# Editing a minibinder against a PC4 C-terminal domain protein

The target is a transcriptional coactivator p15 (PC4) C-terminal domain-containing protein.

Target sequence: MTCVLERTEVTLAEIKFEIIENIAVLSESPKGWKKELNLISWNGREPKYDIREWSPEHEKMGKGVTLSDEEVKKLKEALNNIDK

Starting binder sequence: NEEEEEEAEELGLSIATINAYKEALISAAKMYDLDSVELSESMSLRRIALRLFRAYEDKGNSAETLYNDLVNIFEEEPFAKVLKKYMDEYISQ

Predicted starting complex, target first:
Amino acid sequence: MTCVLERTEVTLAEIKFEIIENIAVLSESPKGWKKELNLISWNGREPKYDIREWSPEHEKMGKGVTLSDEEVKKLKEALNNIDK
Amino acid sequence: NEEEEEEAEELGLSIATINAYKEALISAAKMYDLDSVELSESMSLRRIALRLFRAYEDKGNSAETLYNDLVNIFEEEPFAKVLKKYMDEYISQ
């Protein structure tokens, strides 16, 4: 009987990602880790913008942040107002 | 086992969900290059989470950063709630 099977029982097992677009490399560390801005699909979900550190060939991920569409809009506005 | 049943009852989650969350955190340890931390599905979800937060902070990062990152990656409200509980416990120690 599977009448209560819902997507809320999550298929959480592994972190899987697909980099849809590598937008920019913001910096690179001496050990070859790069801080990147990417458009990433996490676990098959709708792509989101992500800023994070990556080891060479994106084998490992470092700290970073995934941005919602609303956060991206606010970030863009904020950056456009900075005198750089 | 009895420990798993107690944890599931306390959290209001199925045993299957608890086990899925354990697997997700073990996967996260590998992805963040935290392989030196010993994690196993035989540990409680609580123990796995606390060890993961400790390992992440040992690398010079903050537990809050890890919490926020995992919540954004998985986008699963019950998972976020459990992880928040254990982050708060870790910080309070």

All structures here are computed, and every verdict on binding comes from a prediction rather than a measurement.

## Round 1: Glu5→Leu, Tyr56→Trp

How does the binder fare with Glu5→Leu in helix 1 and Tyr56→Trp in helix 3?

It scores above the starting design and becomes the baseline for further edits. Tyr56 only grazes the target's Lys63, whereas the broader tryptophan ring rests against it. Aromatic faces suit lysine's long hydrocarbon stem, so this is the likelier source of the gain, though it is not tested alone. Position 5 makes no lasting contact either way.

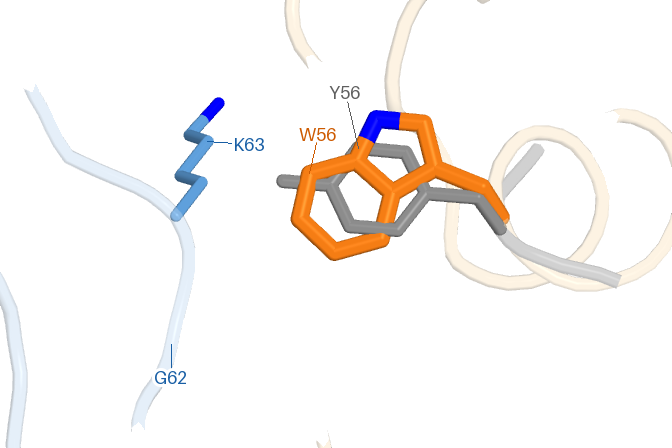
Tyr56→Trp beside target Gly62 and Lys63, with the old side chain gray, the new one orange and target residues blue. Dashes in these pictures mark polar contacts in a single prediction; the description keeps to bonds found in a majority of the models.

## Round 2: Met31→Ala, Trp56→Ile, Ile73→Tyr, Phe74→Ser

What follows when these edits reshape helices 2, 3 and 4 together?

Predicted affinity falls sharply, and the edits are dropped. In the baseline, Met31 lies against target Phe17, Lys60 and Met61, Trp56 against target Lys63, and Ile73 and Phe74 cover target Leu12, Ile15 and Trp42. The variant cannot be placed reliably, so its contacts are unknown, but lost hydrophobic packing is a plausible cause.

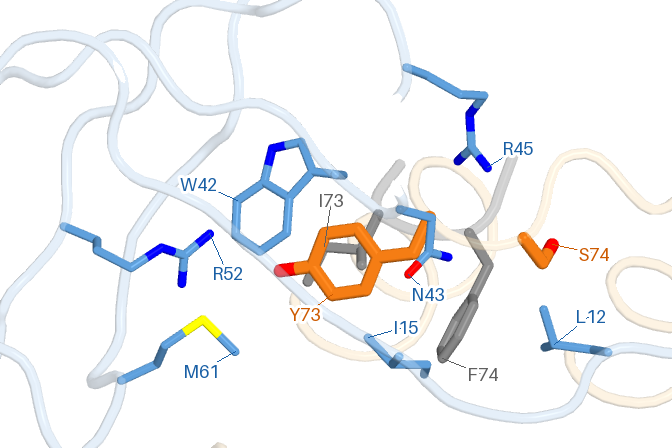
Ile73→Tyr and Phe74→Ser, with target residues including Leu12, Ile15, Trp42 and Arg45.

## Round 3: Met31→Gly, Leu70→Ile, Asn72→Gln

What does glycine in helix 2 do alongside two conservative edits in helix 4?

The variant scores below the baseline and is set aside. Gly31 keeps the backbone hydrogen bond to target Met61 but loses methionine's packing against target Phe17, Lys60 and Met61, suggesting that the side chain matters. Ile70 gives up a faint contact with target Ile15, while Gln72 gains a hydrogen bond to the target's Thr66 backbone.

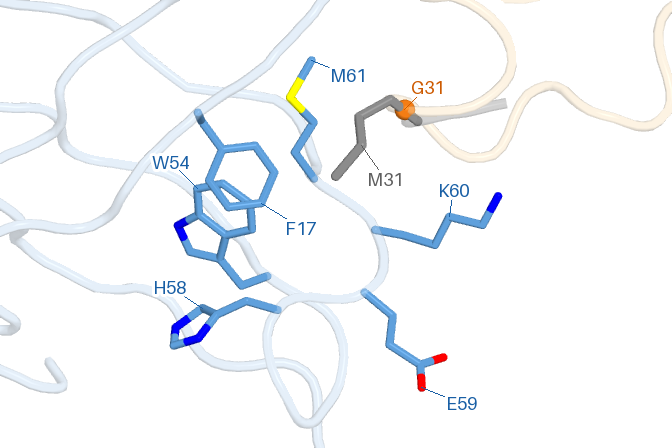
Met31→Gly, with target residues including Phe17, Lys60 and Met61.

## Round 4: Ala28→Leu, Glu76→Gln

Where does Ala28→Leu in helix 2, paired with Glu76→Gln in a loop, leave the design?

It scores below the baseline, which stands. Leu28 reaches target Ile15 more fully than alanine does, but the binder's Ile73 loses that same partner, so the leucine may simply displace a useful contact. Gln76 also lets go of target Leu12. Either loss could explain the result.

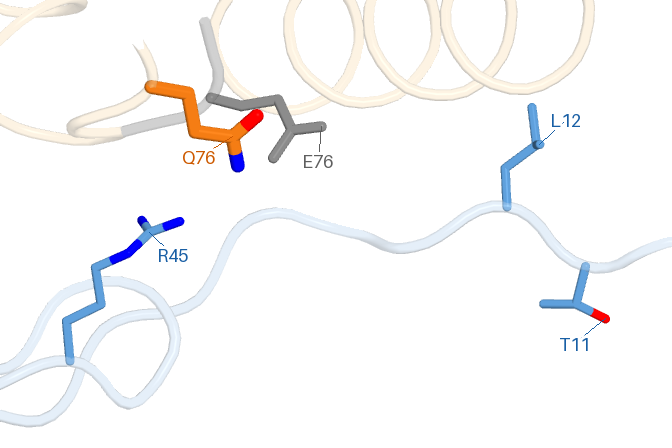
Glu76→Gln near target Thr11, Leu12 and Arg45.

## Round 5: Ala16→Val, Ala20→Ser, Tyr32→Glu, Ile73→Leu

How do three edits in helix 2 combine with Ile73→Leu in helix 4?

The design scores far below the baseline and is discarded. It has no dependable modelled placement, so only the old contacts offer clues. Both alanines have little or no contact, whereas Tyr32 covers target Met61 and Gly62, and Ile73 meets target Ile15 and Trp42. That makes the last two edits the stronger suspects.

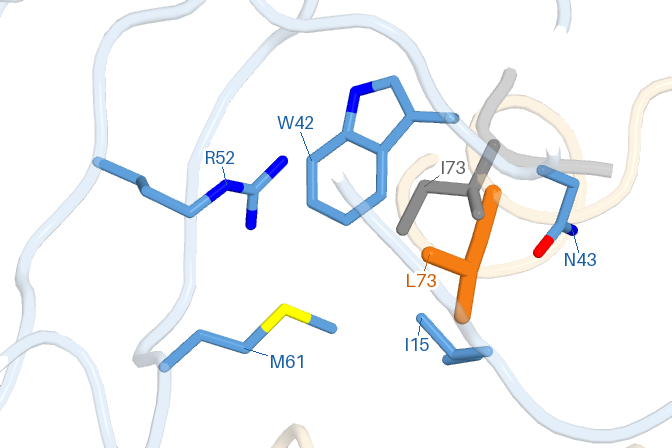
Ile73→Leu, with the variant laid onto the earlier design's pose, near target Ile15, Trp42 and Met61.

## Round 6: Ser14→Leu, Asn61→Trp, Ile73→Trp, Phe74→Tyr

What comes of larger side chains at loop positions 14 and 61 and helix 4 positions 73 and 74?

Predicted affinity falls steeply, and nothing is kept. Trp73 adds target Arg52, Met61 and Thr66 to its partners, and Tyr74 hydrogen-bonds to the target's Ala13 backbone. Trp61 trades a hydrogen bond with target Lys63 for packing, the binder's Trp56 loses that lysine, and position 14 stays out of contact. These mostly richer contacts do not explain so large a fall.

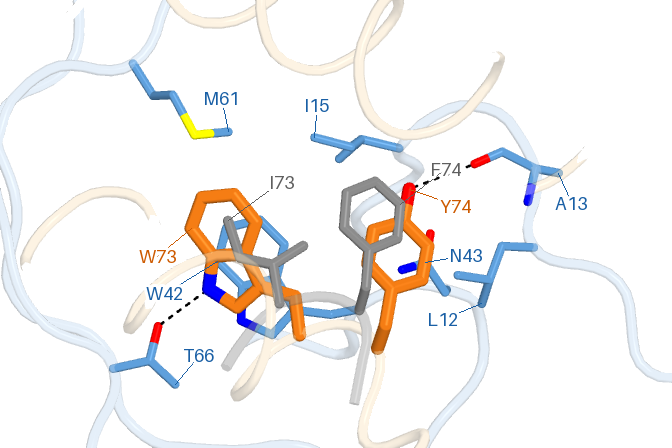
Ile73→Trp and Phe74→Tyr, with target residues including Leu12, Ala13, Ile15, Trp42 and Thr66.

## Round 7: Tyr21→His, Thr65→Asp, Pro78→Thr

How does the design respond to these edits in helices 2, 4 and 5, respectively?

Predicted affinity rises, and all three enter the baseline. Asp65 forms a salt bridge with target Lys63, where threonine has no lasting contact. His21 sits against target Leu12 as tyrosine does, and the binder's Ala20 now joins it. Position 78 stays off the interface. The new charge pair is an appealing explanation, although this round does not isolate it.

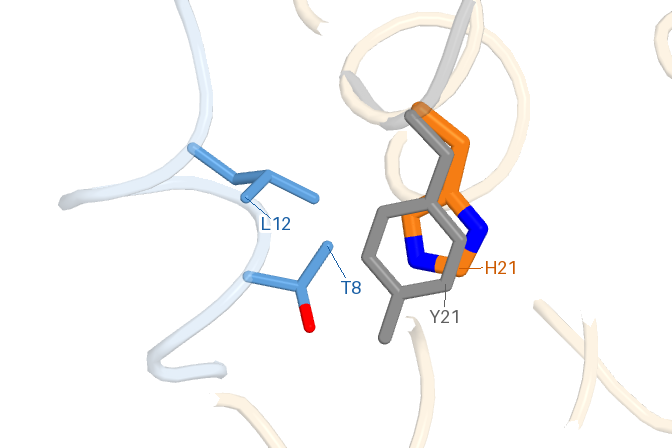
Tyr21→His beside target Thr8 and Leu12.

## Round 8: Asp65→Val, Ile73→Leu, Glu76→Arg

What happens with Asp65→Val and Ile73→Leu in helix 4, plus Glu76→Arg in the following loop?

The variant scores far below the baseline and is dropped. Valine cannot keep the salt bridge to target Lys63. Leu73 still meets target Ile15 and Trp42, and Arg76 reaches target Leu12, but the binder's Ala20 and His21 leave that leucine and Ser27 stops packing against target Glu14. The missing charge pair and a loosened helix 2 may both contribute.

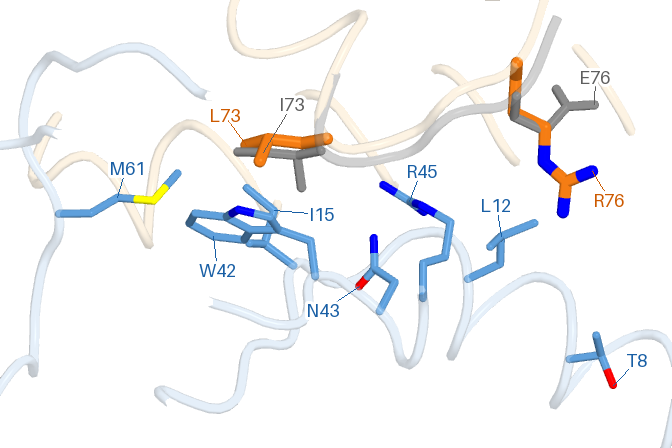
Ile73→Leu and Glu76→Arg, with target residues including Leu12, Ile15, Trp42 and Arg45.

## Round 9: Glu23→Pro, Ile73→Tyr

What is the effect of Glu23→Pro in helix 2 together with Ile73→Tyr in helix 4?

Predicted affinity falls a long way, so the baseline stays. Tyr73 retains isoleucine's partners and adds hydrogen bonds to the target backbone at Glu14 and Lys16. However, Pro23 loses target Ala13, while the binder's Ala20 and Met31 lose target Leu12 and Lys60, respectively. Proline lacks the amide hydrogen a helix needs and may distort helix 2, though the tyrosine could share the blame.

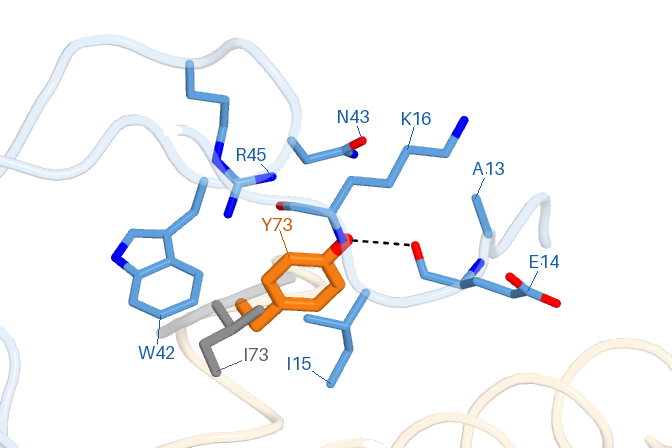
Ile73→Tyr, with target residues including Glu14, Ile15, Lys16 and Trp42.

## Round 10: Glu23→Tyr, Glu75→Arg

How does the binder score with Glu23→Tyr in helix 2 and a charge reversal at loop position 75?

It comes out about level with the baseline, and neither edit is adopted. Arg75 forfeits salt bridges to target Arg45 and Lys48 and puts like charges side by side. Tyr23 keeps target Ala13 and adds packing and a hydrogen bond with target Glu14. A gain may offset a loss, or both may matter little.

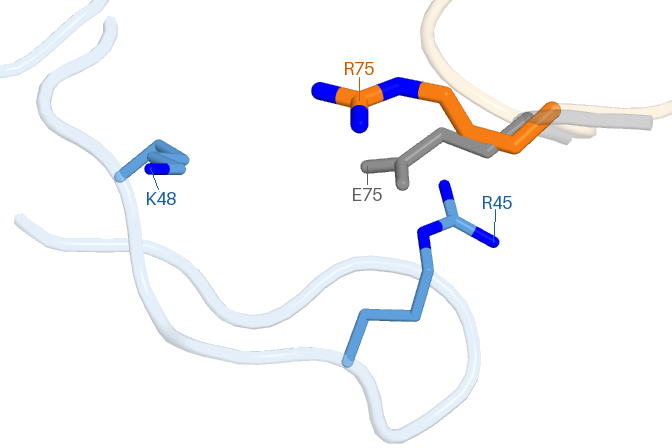
Glu75→Arg next to target Arg45 and Lys48.

## Round 11: Thr17→Gln, Asp69→Tyr

What do Thr17→Gln in helix 2 and Asp69→Tyr in helix 4 do to predicted affinity?

Predicted affinity falls sharply, and both are discarded. Asp69 forms a salt bridge with target Arg52, whereas Tyr69 leans on target Lys63 and Gly64. The binder's Trp56 and Asp65 both lose that lysine, although Tyr32 and Asn61 gain hydrogen bonds to the target. Since position 17 has no lasting contact in either form, disrupted charge pairing around position 69 is the likelier cause.

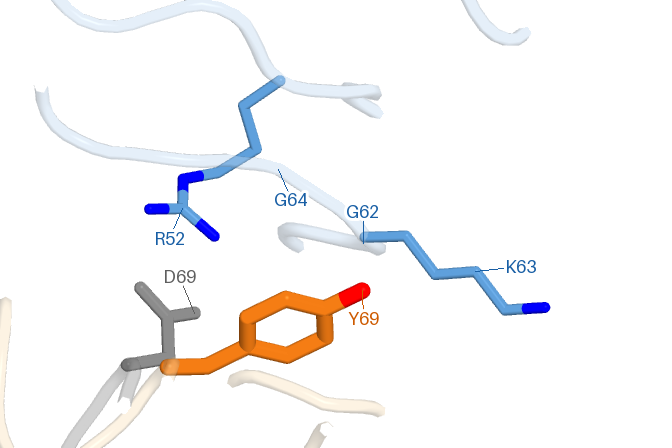
Asp69→Tyr among target Arg52, Gly62, Lys63 and Gly64.

## Round 12: Ala24→Trp, Asp69→Lys

Where does the design land with Ala24→Trp in helix 2 and Asp69→Lys in helix 4?

It scores far below the baseline and is not kept. The binder docks differently: position 24 moves from target Leu12 to target Asn43 and Arg45, and position 69 exchanges target Arg52 for target Glu71 as its salt bridge partner. Tryptophan may not fit alanine's space, and lysine would repel the arginine, so either edit could drive the shift.

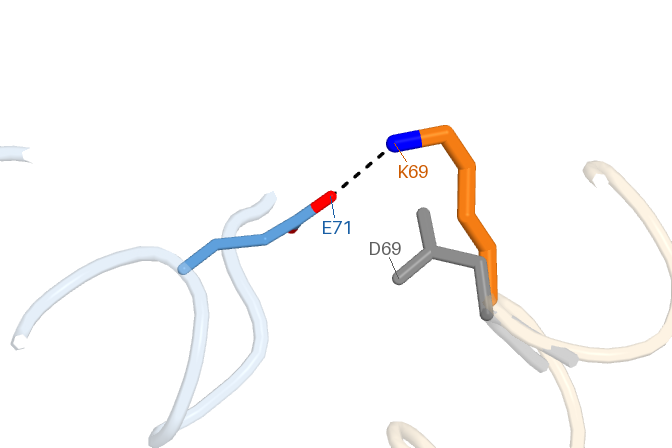
Asp69→Lys near target Glu71, with the old binder laid onto the new pose.

## Round 13: Glu23→Lys, Ser27→Leu, Asn72→Gln

How do Glu23→Lys and Ser27→Leu in helix 2 fare with Asn72→Gln in helix 4?

Predicted affinity falls, leaving the baseline in place. Leu27 touches target Glu14 and Ile15 but lacks serine's hydrogen bond to the Ile15 backbone. Gln72 gives up hydrogen bonds to target Lys48 and Thr66 while its backbone gains one to target Arg45, and Lys23 loses target Ala13. New packing elsewhere apparently does not repay these losses.

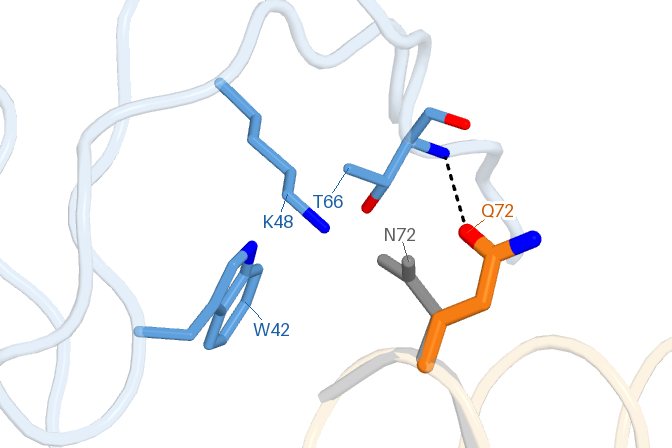
Asn72→Gln beside target Trp42, Lys48 and Thr66.

## Round 14: Ala20→Glu, Met31→Tyr, Tyr32→Arg, Phe74→Val

What results from these three helix 2 edits and Phe74→Val in helix 4?

The variant scores far below the baseline and is abandoned. Target Leu12 loses binder positions 20, 21, 24, 74 and 79, which suggests that the hydrophobic cluster around it has opened. Tyr31 holds target Phe17 and Met61 but not Ile15 or Lys60, and Arg32 brings a positive charge close to target Arg52. Any of these changes could be costly.

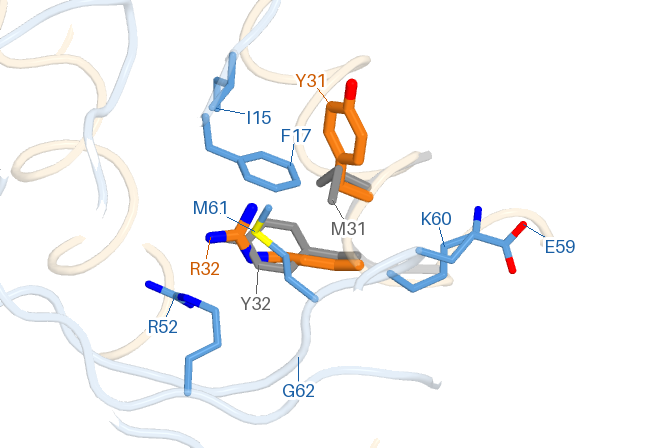
Met31→Tyr and Tyr32→Arg, with target residues including Ile15, Phe17, Arg52 and Met61.

## Round 15: Glu9→Ala, Ala20→Ser, His21→Tyr, Glu76→Asp

What do these edits to helix 1, helix 2 and the loop after helix 4 add up to?

Predicted affinity is essentially unchanged, and the baseline is retained. Ser20 adds contact with target Thr11 and a hydrogen bond to the target's Leu12 backbone. Tyr21 stays on that leucine and Asp76 reaches it, while position 9 remains off the interface and the binder's Met31 loses target Lys60. Position 21 appears to accept either ring.

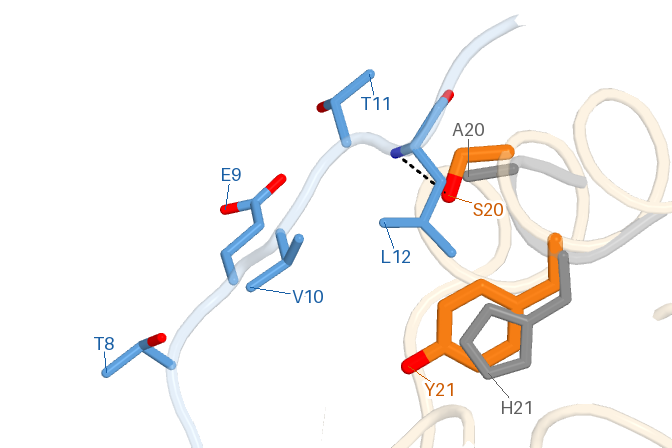
Ala20→Ser and His21→Tyr along the target stretch from Thr8 to Leu12.

## Round 16: Ala16→Glu, Thr17→Glu, Glu23→Arg, Glu76→Asp

How does a new charge pattern on helix 2 perform with Glu76→Asp in the loop?

The design scores above the baseline and replaces it. Glu16 and Glu17 both settle against target Val10, presumably through their hydrocarbon stems, where the earlier residues make no lasting contact. Asp76 gains target Leu12, while Arg23 leaves target Ala13 and only brushes Glu14. Wider coverage of this target loop may explain the gain, but no single edit can claim it.

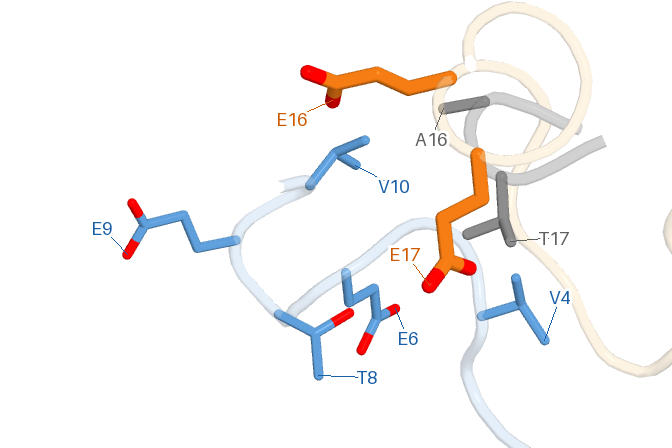
Thr17→Glu and Ala16→Glu, with target residues including Thr8, Glu9 and Val10.

## Round 17: Asp33→Gly, Glu57→Ala

What happens when acidic side chains are removed from loop position 33 and helix 3 position 57?

The variant scores on a par with the baseline, which is kept. Asp33 rests against target Lys60, whereas glycine hardly reaches it, and position 57 has no lasting contact either way. That packing against the lysine therefore seems to contribute little.

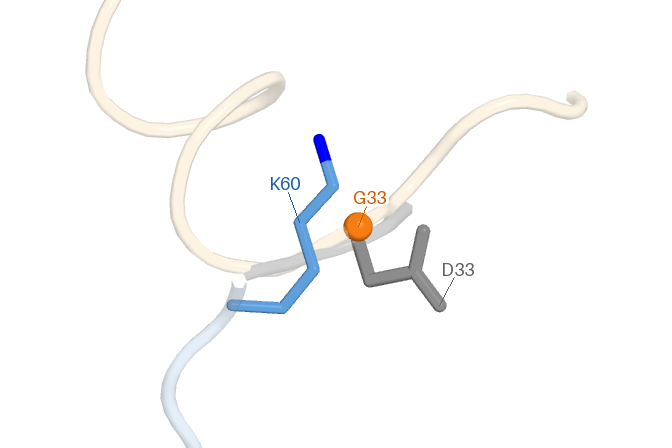
Asp33→Gly beside target Lys60.

## Round 18: Glu16→Ala, Asp76→Glu

What comes of restoring the starting residues at position 16 in helix 2 and position 76 in the loop?

Predicted affinity holds roughly steady, and the baseline is unchanged. Ala16 loses target Val10, while Glu76 touches target Leu12 just as aspartate does. By inference, the gain in round 16 owes more to Thr17→Glu or Glu23→Arg, with the contacts pointing toward Glu17.

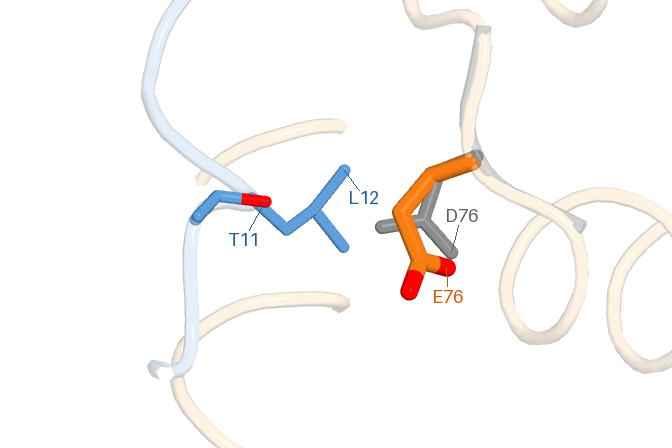
Asp76→Glu near target Thr11 and Leu12.

## The final design

The best design comes from round 16 and scores far above the start. It carries Glu5→Leu, Ala16→Glu, Thr17→Glu, Tyr21→His, Glu23→Arg, Tyr56→Trp, Thr65→Asp, Glu76→Asp and Pro78→Thr, and its interface is predicted with confidence.

Final binder sequence: NEEELEEAEELGLSIEEINAHKRALISAAKMYDLDSVELSESMSLRRIALRLFRAWEDKGNSAEDLYNDLVNIFEDETFAKVLKKYMDEYISQ

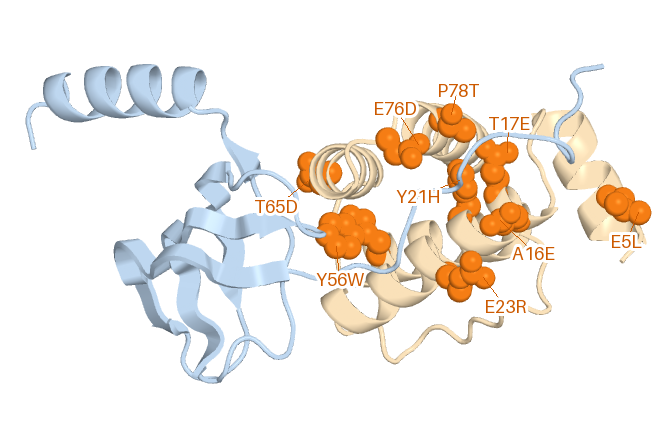
The whole final complex, with the target pale blue, the binder pale orange and side chains that differ from the start as orange spheres.

## What this target wants from a binder

The predictions favor a closely fitted hydrophobic center. The binder's Ile73 covers target Ile15 and Trp42, Met31 lies on target Ile15, Phe17 and Met61, and Tyr32 covers target Met61 and Gly62. Phe74, Phe79, a small Ala24 and a ring at position 21 surround target Leu12.

Around that center, they favor Asp69 facing target Arg52, Asp65 and Trp56 at target Lys63, a hydrogen-bonding Ser27 by the target's Ile15 backbone, and probably Glu17 against target Val10. Binder positions 16 and 33 look tolerant, and position 76 accepts either acidic residue.

The predictions argue against proline in helix 2, bulk at binder positions 24 and 28, and positive charge near target Arg52. Every variant that replaces the binder's Met31, Tyr32, Asp69, Ile73 or Phe74 scores below its baseline, though always in company with other edits. The favored approach is to preserve those residues and extend contacts at the rim.